# Changing a minibinder against Breznakia thiol peroxidase

The target is thiol peroxidase from Breznakia.

Target sequence: MQKKHLYTRNLEPITAGTRLPNIVIFDNHEEEIDLHMIKKNKVYITVPSFGNHAIMNEIAKLDTIFKDFEDIDFYLISNEPVYTQKRLGSSKKLKTFKFLSDFKLRNFARYTGTYIYEISSLVKSIFIINEYDEIKYVQYYDDLYSNIDANIVVKELNNLLDI

Starting binder: MDFFEDELDDFIDNLDDFLEANGITSPSDVDLDDERQYLFFFFYKNFYLDLLAKHPEKAGLSADEIFELFKEYLREEKRKR

Predicted structure:
């Protein structure tokens, strides 16, 4: 089956076992957040748009699965402005994900290799990171259609929590 | 989900004037730091994503070719008015 366009990213992928670079990004209240100041286990998922139904339906399913991991913070990231993310994201009634916007500073894309040139957006990706900013799991989805494997992610989250 | 419906309607009605006024012939000509041009790019980006999701056989198209399809889509929407 000939099926998948592969989007072109700006950098080589980051690998597990390294520390996430120091990244400043905007939160849902238009305030700057230094990601190294988050002293908890955390997950960052990037998406090319909060306006895409197939992608956000996938995110909504993950949101439900992730609600059971109370000791982990979950973030959903695009490079869309905060006001755009709020309008688009509210329609999905997400309970677990917090929104981060890379629109203004573009630092997440710069340091993680998540920028895709064809649509000037973030590739779909997932980063599972411990409280010391060490990357424990990372996956890029350069076709944008391949689903995040929830079984693998839950396994990695359990490993993060030693359960 | 029809977010920014009024703005999309404005682009549908005024596409060719908008493109000419801003010197836009390809997606790379869009100034993403300009609020109105960014919103135009947002609609193009989501058209791109939807097209390739619904029609994976079009995976060989370039961004420029998809931009032409996007412009054609907007022109067709105008004709329906």
């Amino acid at each position: 089956m000939q099926k998948k366009h592969l989007y072109t990213r700006n950098l080589e992928p980051i690998t597990a076992g390294t520390r996430l670079p120091n990244i400043v990004i905007f939160d849902n209240h238009e305030e700057e957040i230094d990601l190294h100041m988050i002293k908890k286990n955390k997950v960052y998922i990037t998406v090319p748009s909060f306006g895409n139904h197939a992608i956000m339906n996938e995110i909504a399913k993950l949101d439900t699965i992730f609600k059971d991991f109370e000791d982990i913070d979950f973030y959903l990231i695009s490079n869309e402005p905060v006001y755009t993310q709020k309008r688009l994201g509210s329609s999905k009634k997400l309970k677990t994900f917090k929104f981060l916007s890379d629109f203004k500073l573009r630092n997440f894309a710069r340091y993680t290799g998540t920028y895709i040139y064809e649509i000037s957006s973030l590739v779909k990706s997932i980063f599972i990171i411990n409280e010391y900013d060490e990357i424990k799991y990372v996956q890029y989805y350069d076709d944008l259609y391949s689903n995040i494997d929830a079984n693998i992610v839950v396994k990695e989250l359990n490993n993060l929590l030693d359960i | 989900m029809d977010f920014f419906e009024d703005e999309l309607d404005d682009f549908i009605d005024n596409l060719d004037d908008f493109l000419e006024a801003n010197g836009i012939t390809s997606p790379s000509d869009v100034d993403l730091d300009d609020e109105r041009q960014y919103l135009f790019f947002f609609f193009y980006k989501n058209f791109y994503l939807d097209l390739l999701a619904k029609h994976p056989e079009k995976a060989g198209l370039s961004a420029d070719e998809i931009f032409e399809l996007f412009k054609e889509y907007l022109r067709e929407e105008k004709r329906k008015r």

All structures and binding outcomes here are computational predictions, and none has been measured.

## Round 1: Leu49→Arg

The starting binder is the first template, the best design so far. Its Leu49, in helix 2, rests against target Pro48 and Ile119. How does Leu49→Arg fare against the target?

It is predicted to fare far worse, with no reliable bound arrangement. This nonpolar patch probably cannot accommodate a long, charged side chain. The template stays.

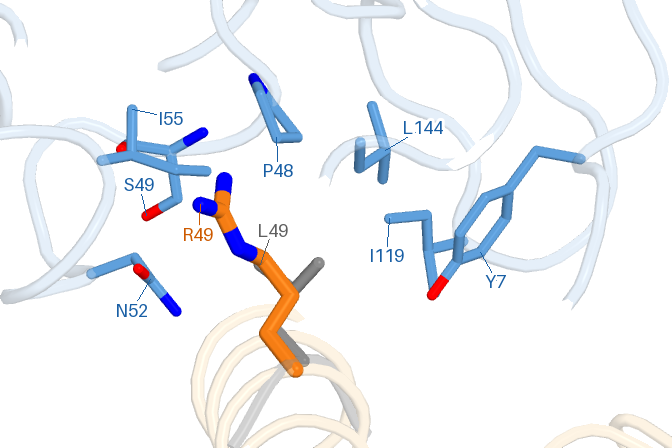
Leu49→Arg overlaid on the template's pose near target Pro48 and Ile119, with the old side chain gray, the new one orange and target residues blue. Here and below, any dashes link polar atoms that lie close in one sampled model; the discussion ignores those that don't recur across predictions.

## Round 2: Asp50→Gln

Binder Asp50, in helix 2, hydrogen-bonds to target Asn52. Does Asp50→Gln compromise binding?

No, predicted binding roughly matches the template's. Gln50 finds no lasting partner, suggesting that the hydrogen bond is dispensable. The change is not kept.

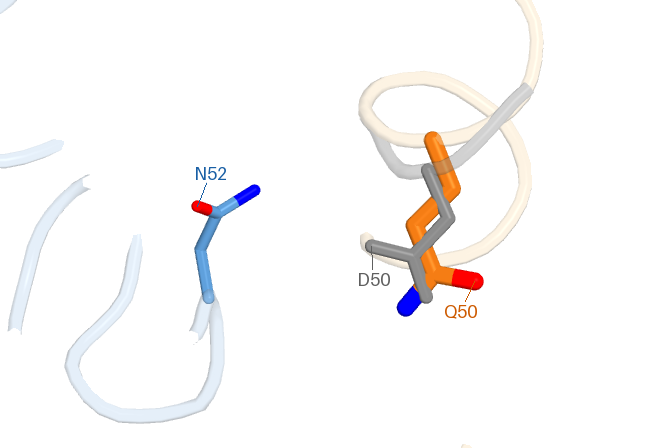
Asp50→Gln beside target Asn52.

## Round 3: Tyr38→Phe and Asp50→Tyr

In helix 2, binder Tyr38 lies against target Pro81 and Phe103, while Asp50 bonds to target Asn52. Could Tyr38→Phe with Asp50→Tyr weaken the interaction?

Yes, it is predicted to, and both are dropped. Phe38 keeps its partners and adds target Glu80, while Tyr50 makes no stable contact. Either the missing hydroxyl at 38 or the bulky ring at 50 could be responsible.

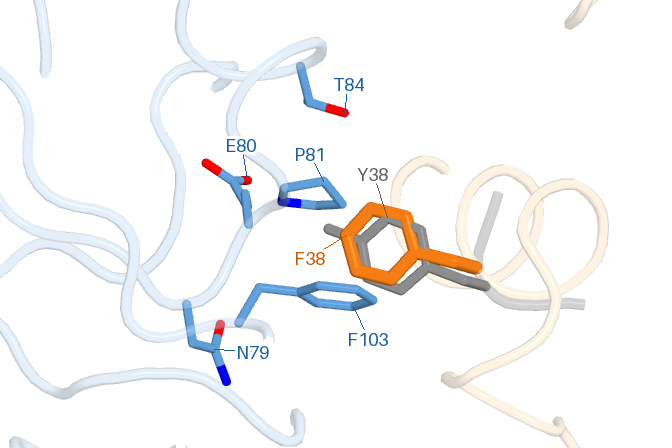
Tyr38→Phe near target Glu80, Pro81 and Phe103.

## Round 4: Phe4→Val and Tyr48→Gln

Binder loop residue Phe4 touches target Thr84 and Arg87, and Tyr48 in helix 2 touches target Tyr7 and Ile119. Does Phe4→Val with Tyr48→Gln weaken binding?

Yes, in the prediction it does, so the template stands. Val4 only grazes target Arg87 and Leu88, and Gln48 keeps Ile119 but loses Tyr7. Removing both rings plausibly loosens the packing, though their shares cannot be separated.

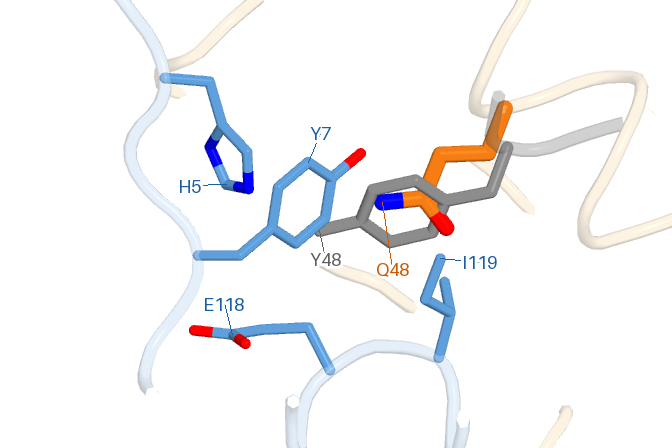
Tyr48→Gln near target Tyr7 and Ile119.

## Round 5: Leu61→Ala and Ala63→Tyr

Binder Leu61, in a loop, has no regular target partner, and Ala63 in helix 3 brushes target Glu118. How does Leu61→Ala with Ala63→Tyr compare with the template?

It is predicted to fare worse and is discarded. Tyr63 settles against Glu118, and binder Tyr48 loses target Tyr7, but other contacts form, leaving no clear explanation. Leu61 may support the binder's own fold.

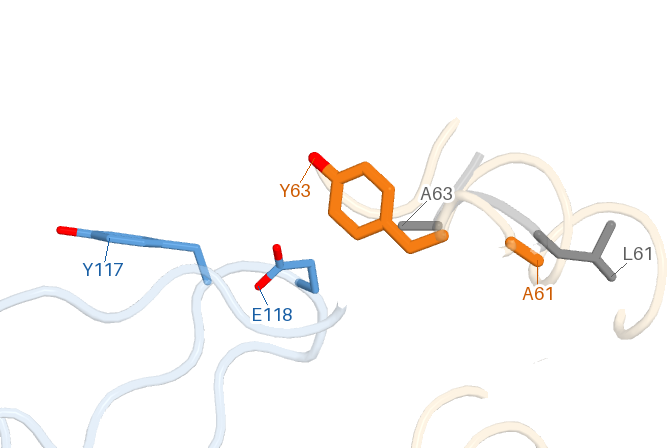
Ala63→Tyr and Leu61→Ala, with target Tyr117 and Glu118.

## Round 6: Tyr38→Ile and Tyr48→Trp

Binder Tyr38 meets target Pro81 and Phe103, and binder Tyr48 meets target Tyr7 and Ile119. Do Tyr38→Ile and Tyr48→Trp compromise binding?

Yes, modelled binding suffers, and neither is kept. Ile38 retains only Phe103, while Trp48 trades Tyr7 for target Glu118. Binder Leu49 also loses Ile119. Either new shape may fit its site less well.

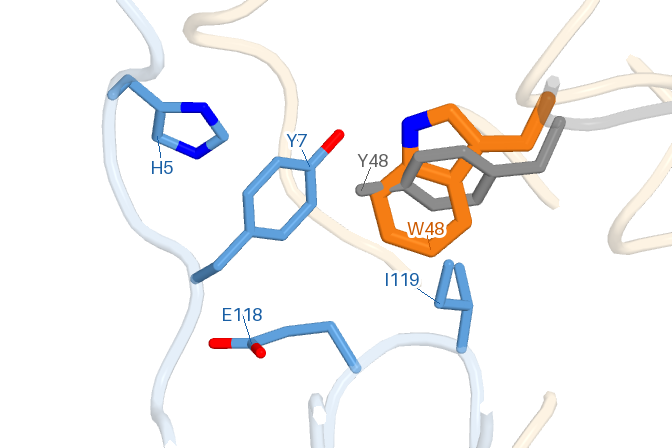
Tyr48→Trp near target Tyr7, Glu118 and Ile119.

## Round 7: Lys45→Gly

From helix 2, binder Lys45 forms a salt bridge with target Glu80, hydrogen-bonds to Ser121 and the Pro48 backbone, and leans on Ile119. Could Lys45→Gly weaken the interaction?

Yes, the predicted loss is large, and no dependable pose emerges. Glycine removes the side chain that apparently anchors this polar site, and it may also destabilize the helix. Lys45 stays.

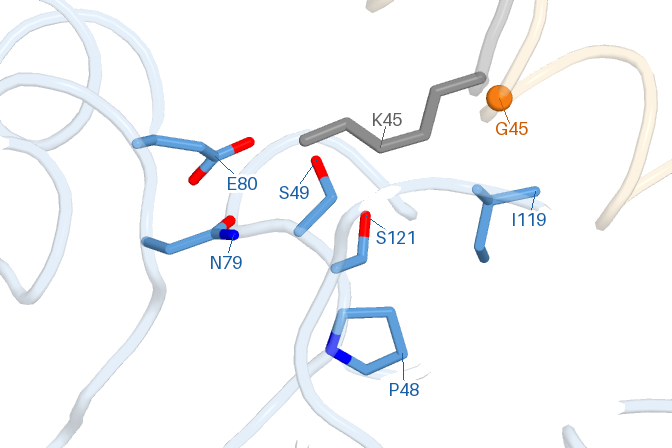
Lys45→Gly among target Pro48, Glu80, Ile119 and Ser121.

## Round 8: Phe41→Ala and Phe42→Leu

In helix 2, binder Phe41 covers target Ile119 and Ser120, and its neighbour Phe42 touches target Leu88. Does Phe41→Ala with Phe42→Leu weaken binding?

Yes, computed binding is far weaker, and the pair is dropped. Ala41 has no persistent contact, and Leu42 only skims the surface around Leu88. Shrinking adjacent side chains probably leaves a gap in the interface.

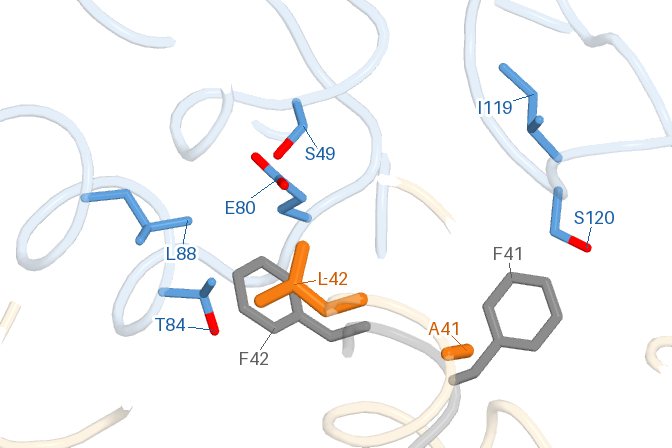
Phe41→Ala and Phe42→Leu near target Leu88, Ile119 and Ser120.

## Round 9: Asp33→Ser and Phe42→Leu

Binder loop residue Asp33 forms a salt bridge with target Arg106, while Phe42 rests on target Leu88. How does Asp33→Ser with Phe42→Leu fare?

It is predicted to fare about as well as the template, which stays. Ser33 gives up the salt bridge, and Leu42 holds on to Leu88. Leucine's acceptability here suggests, without proving, that Phe41→Ala was the costlier change in round 8.

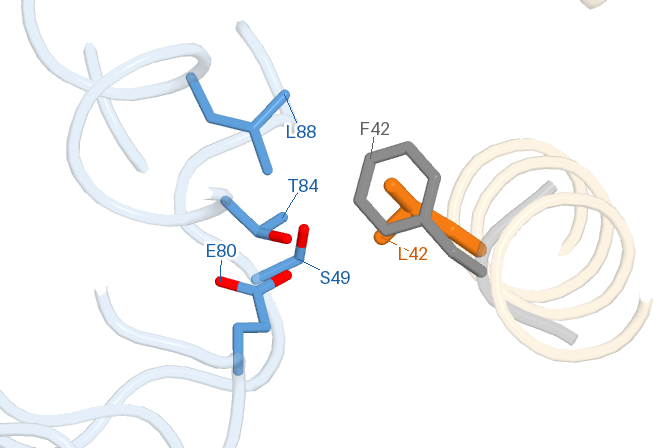
Phe42→Leu near target Thr84 and Leu88.

## Round 10: Phe3→Tyr and Tyr48→Phe

Binder loop residue Phe3 contacts target Leu88 and Ser91, while Tyr48 contacts target Tyr7 and Ile119. Do Phe3→Tyr and Tyr48→Phe compromise binding?

No, they bring a predicted improvement, and both enter the template. Tyr3 stays against Leu88, Phe48 adds target Leu144, and binder Tyr44 gains a hydrogen bond to the target's Glu118 backbone. A ring without a hydroxyl may sit more easily beside Leu144, but neither change can be credited alone.

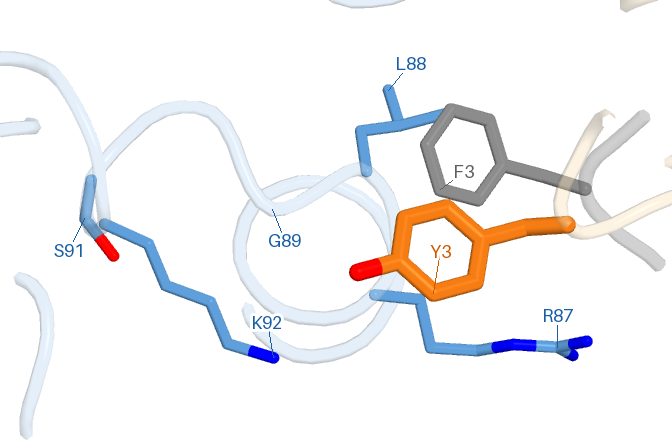
Phe3→Tyr near target Leu88 and Ser91.

## Round 11: Glu35→Phe and Ala63→Lys

Binder Glu35, in helix 2, touches target Tyr83, and Ala63 now sits against target Glu118. Could Glu35→Phe with Ala63→Lys weaken the interaction?

Probably not: predicted binding stays similar, and neither is adopted. Phe35 merely brushes target Thr84. Lys63 contacts Glu118 without forming a salt bridge, perhaps explaining why the opposite charges bring no evident gain.

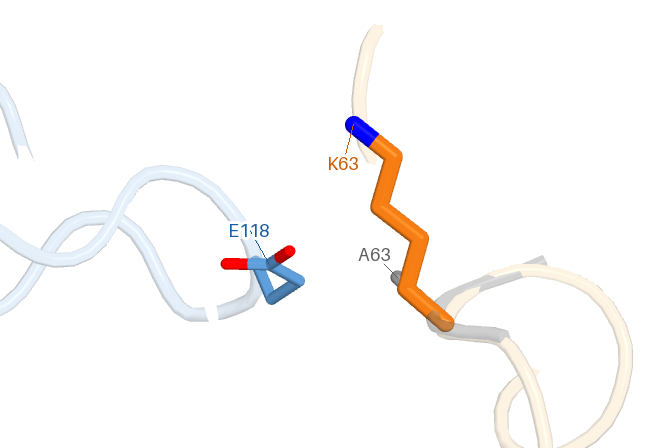
Ala63→Lys beside target Glu118.

## Round 12: Phe48→Asn and Asp50→Glu

Binder Phe48 nestles among target Tyr7, Ile119 and Leu144, while Asp50 bonds to target Asn52. Does Phe48→Asn with Asp50→Glu weaken binding?

No, modelled binding looks about the same, and the template stands. Asn48 keeps Ile119 and hydrogen-bonds to Tyr7, while Glu50 hardly reaches Asn52. The new bond may offset the lost ring packing.

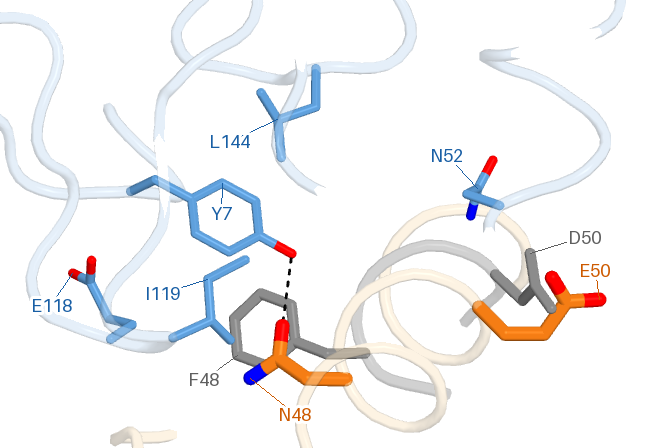
Phe48→Asn and Asp50→Glu near target Tyr7, Asn52 and Ile119.

## Round 13: Gly60→Lys

Binder Gly60, in a loop, lightly touches target Leu6. How does Gly60→Lys compare with the template?

It fares about equally in the prediction and is not kept. Lys60 only grazes target His5, so this position seems peripheral.

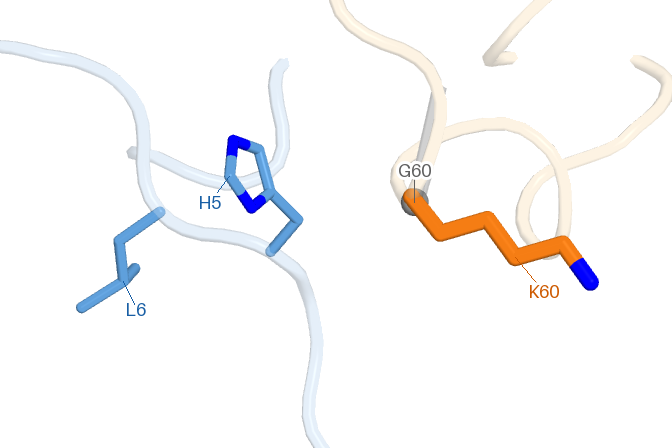
Gly60→Lys near target His5 and Leu6.

## Round 14: Phe41→His

Binder Phe41 lies over target Ile119 and Ser120. Does Phe41→His compromise binding?

No, it improves predicted binding and joins the template. His41 keeps both partners and hydrogen-bonds to the Ile119 backbone, although binder Lys45 loses its bond to target Ser121. Histidine probably suits this spot because it offers both a flat ring and a nitrogen that can pair with exposed backbone.

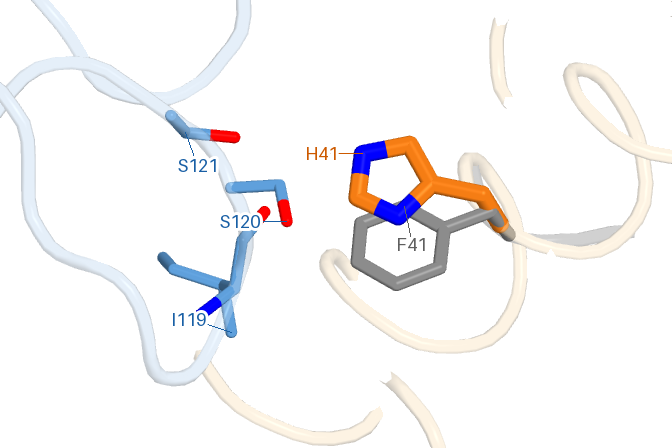
Phe41→His beside target Ile119, Ser120 and Ser121.

## Round 15: Asp2→Glu and Tyr38→Trp

Binder loop residue Asp2 has no settled target contact, while Tyr38 now touches target Glu80, Pro81 and Phe103. Could Asp2→Glu with Tyr38→Trp weaken the interaction?

That is unlikely: the pair is expected to strengthen it, and both are kept. Trp38 exchanges Phe103 for target Thr84, Glu2 brushes target His53, and binder Lys45 regains its bond to target Ser121. The broader ring may cover this patch better, though its effect is not isolated.

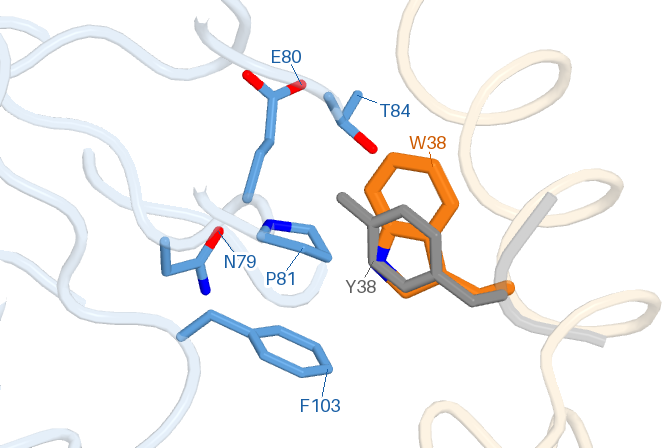
Tyr38→Trp near target Glu80, Pro81, Thr84 and Phe103.

## The resulting design

The best design comes from round 15 and carries Asp2→Glu, Phe3→Tyr, Tyr38→Trp, Phe41→His and Tyr48→Phe. Its predicted binding is far better than the starting binder's, and its interface is modelled with confidence.

Final binder: MEYFEDELDDFIDNLDDFLEANGITSPSDVDLDDERQWLFHFFYKNFFLDLLAKHPEKAGLSADEIFELFKEYLREEKRKR

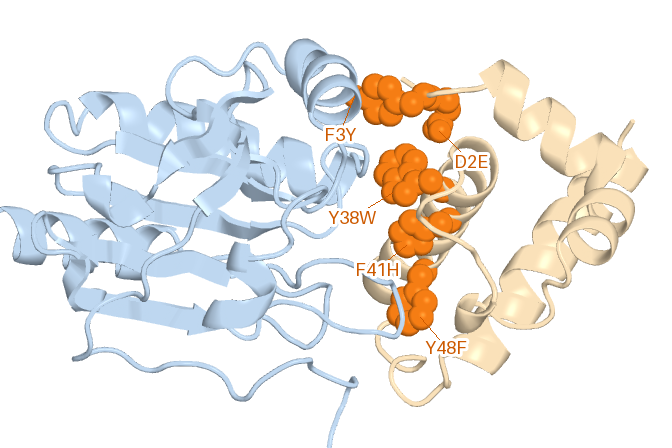
The final complex, with the target pale blue, the binder pale orange and side chains that differ from the start as orange spheres.

## What this target wants

The predictions favor an interface carried by binder helix 2. At its heart, Lys45 supplies a positive charge for target Glu80, and Leu49 offers a nonpolar surface to target Pro48. At binder position 41, they favor histidine, a ring that can also bond to the target's Ile119 backbone.

Paired changes give less direct support for Trp38 against target Pro81, Phe48 beside target Ile119 and Leu144, and rings at binder positions 3 and 4 near target Leu88. Position 48 need not be aromatic, since a hydrogen-bonding asparagine is tolerated alongside Glu50. The binder's Asp33 salt bridge and Asp50 hydrogen bond appear optional, and lysine at 60 or 63 shows no benefit.

Above all, the predictions argue against putting arginine at 49, removing the Lys45 side chain, or shrinking positions 41 and 42 together.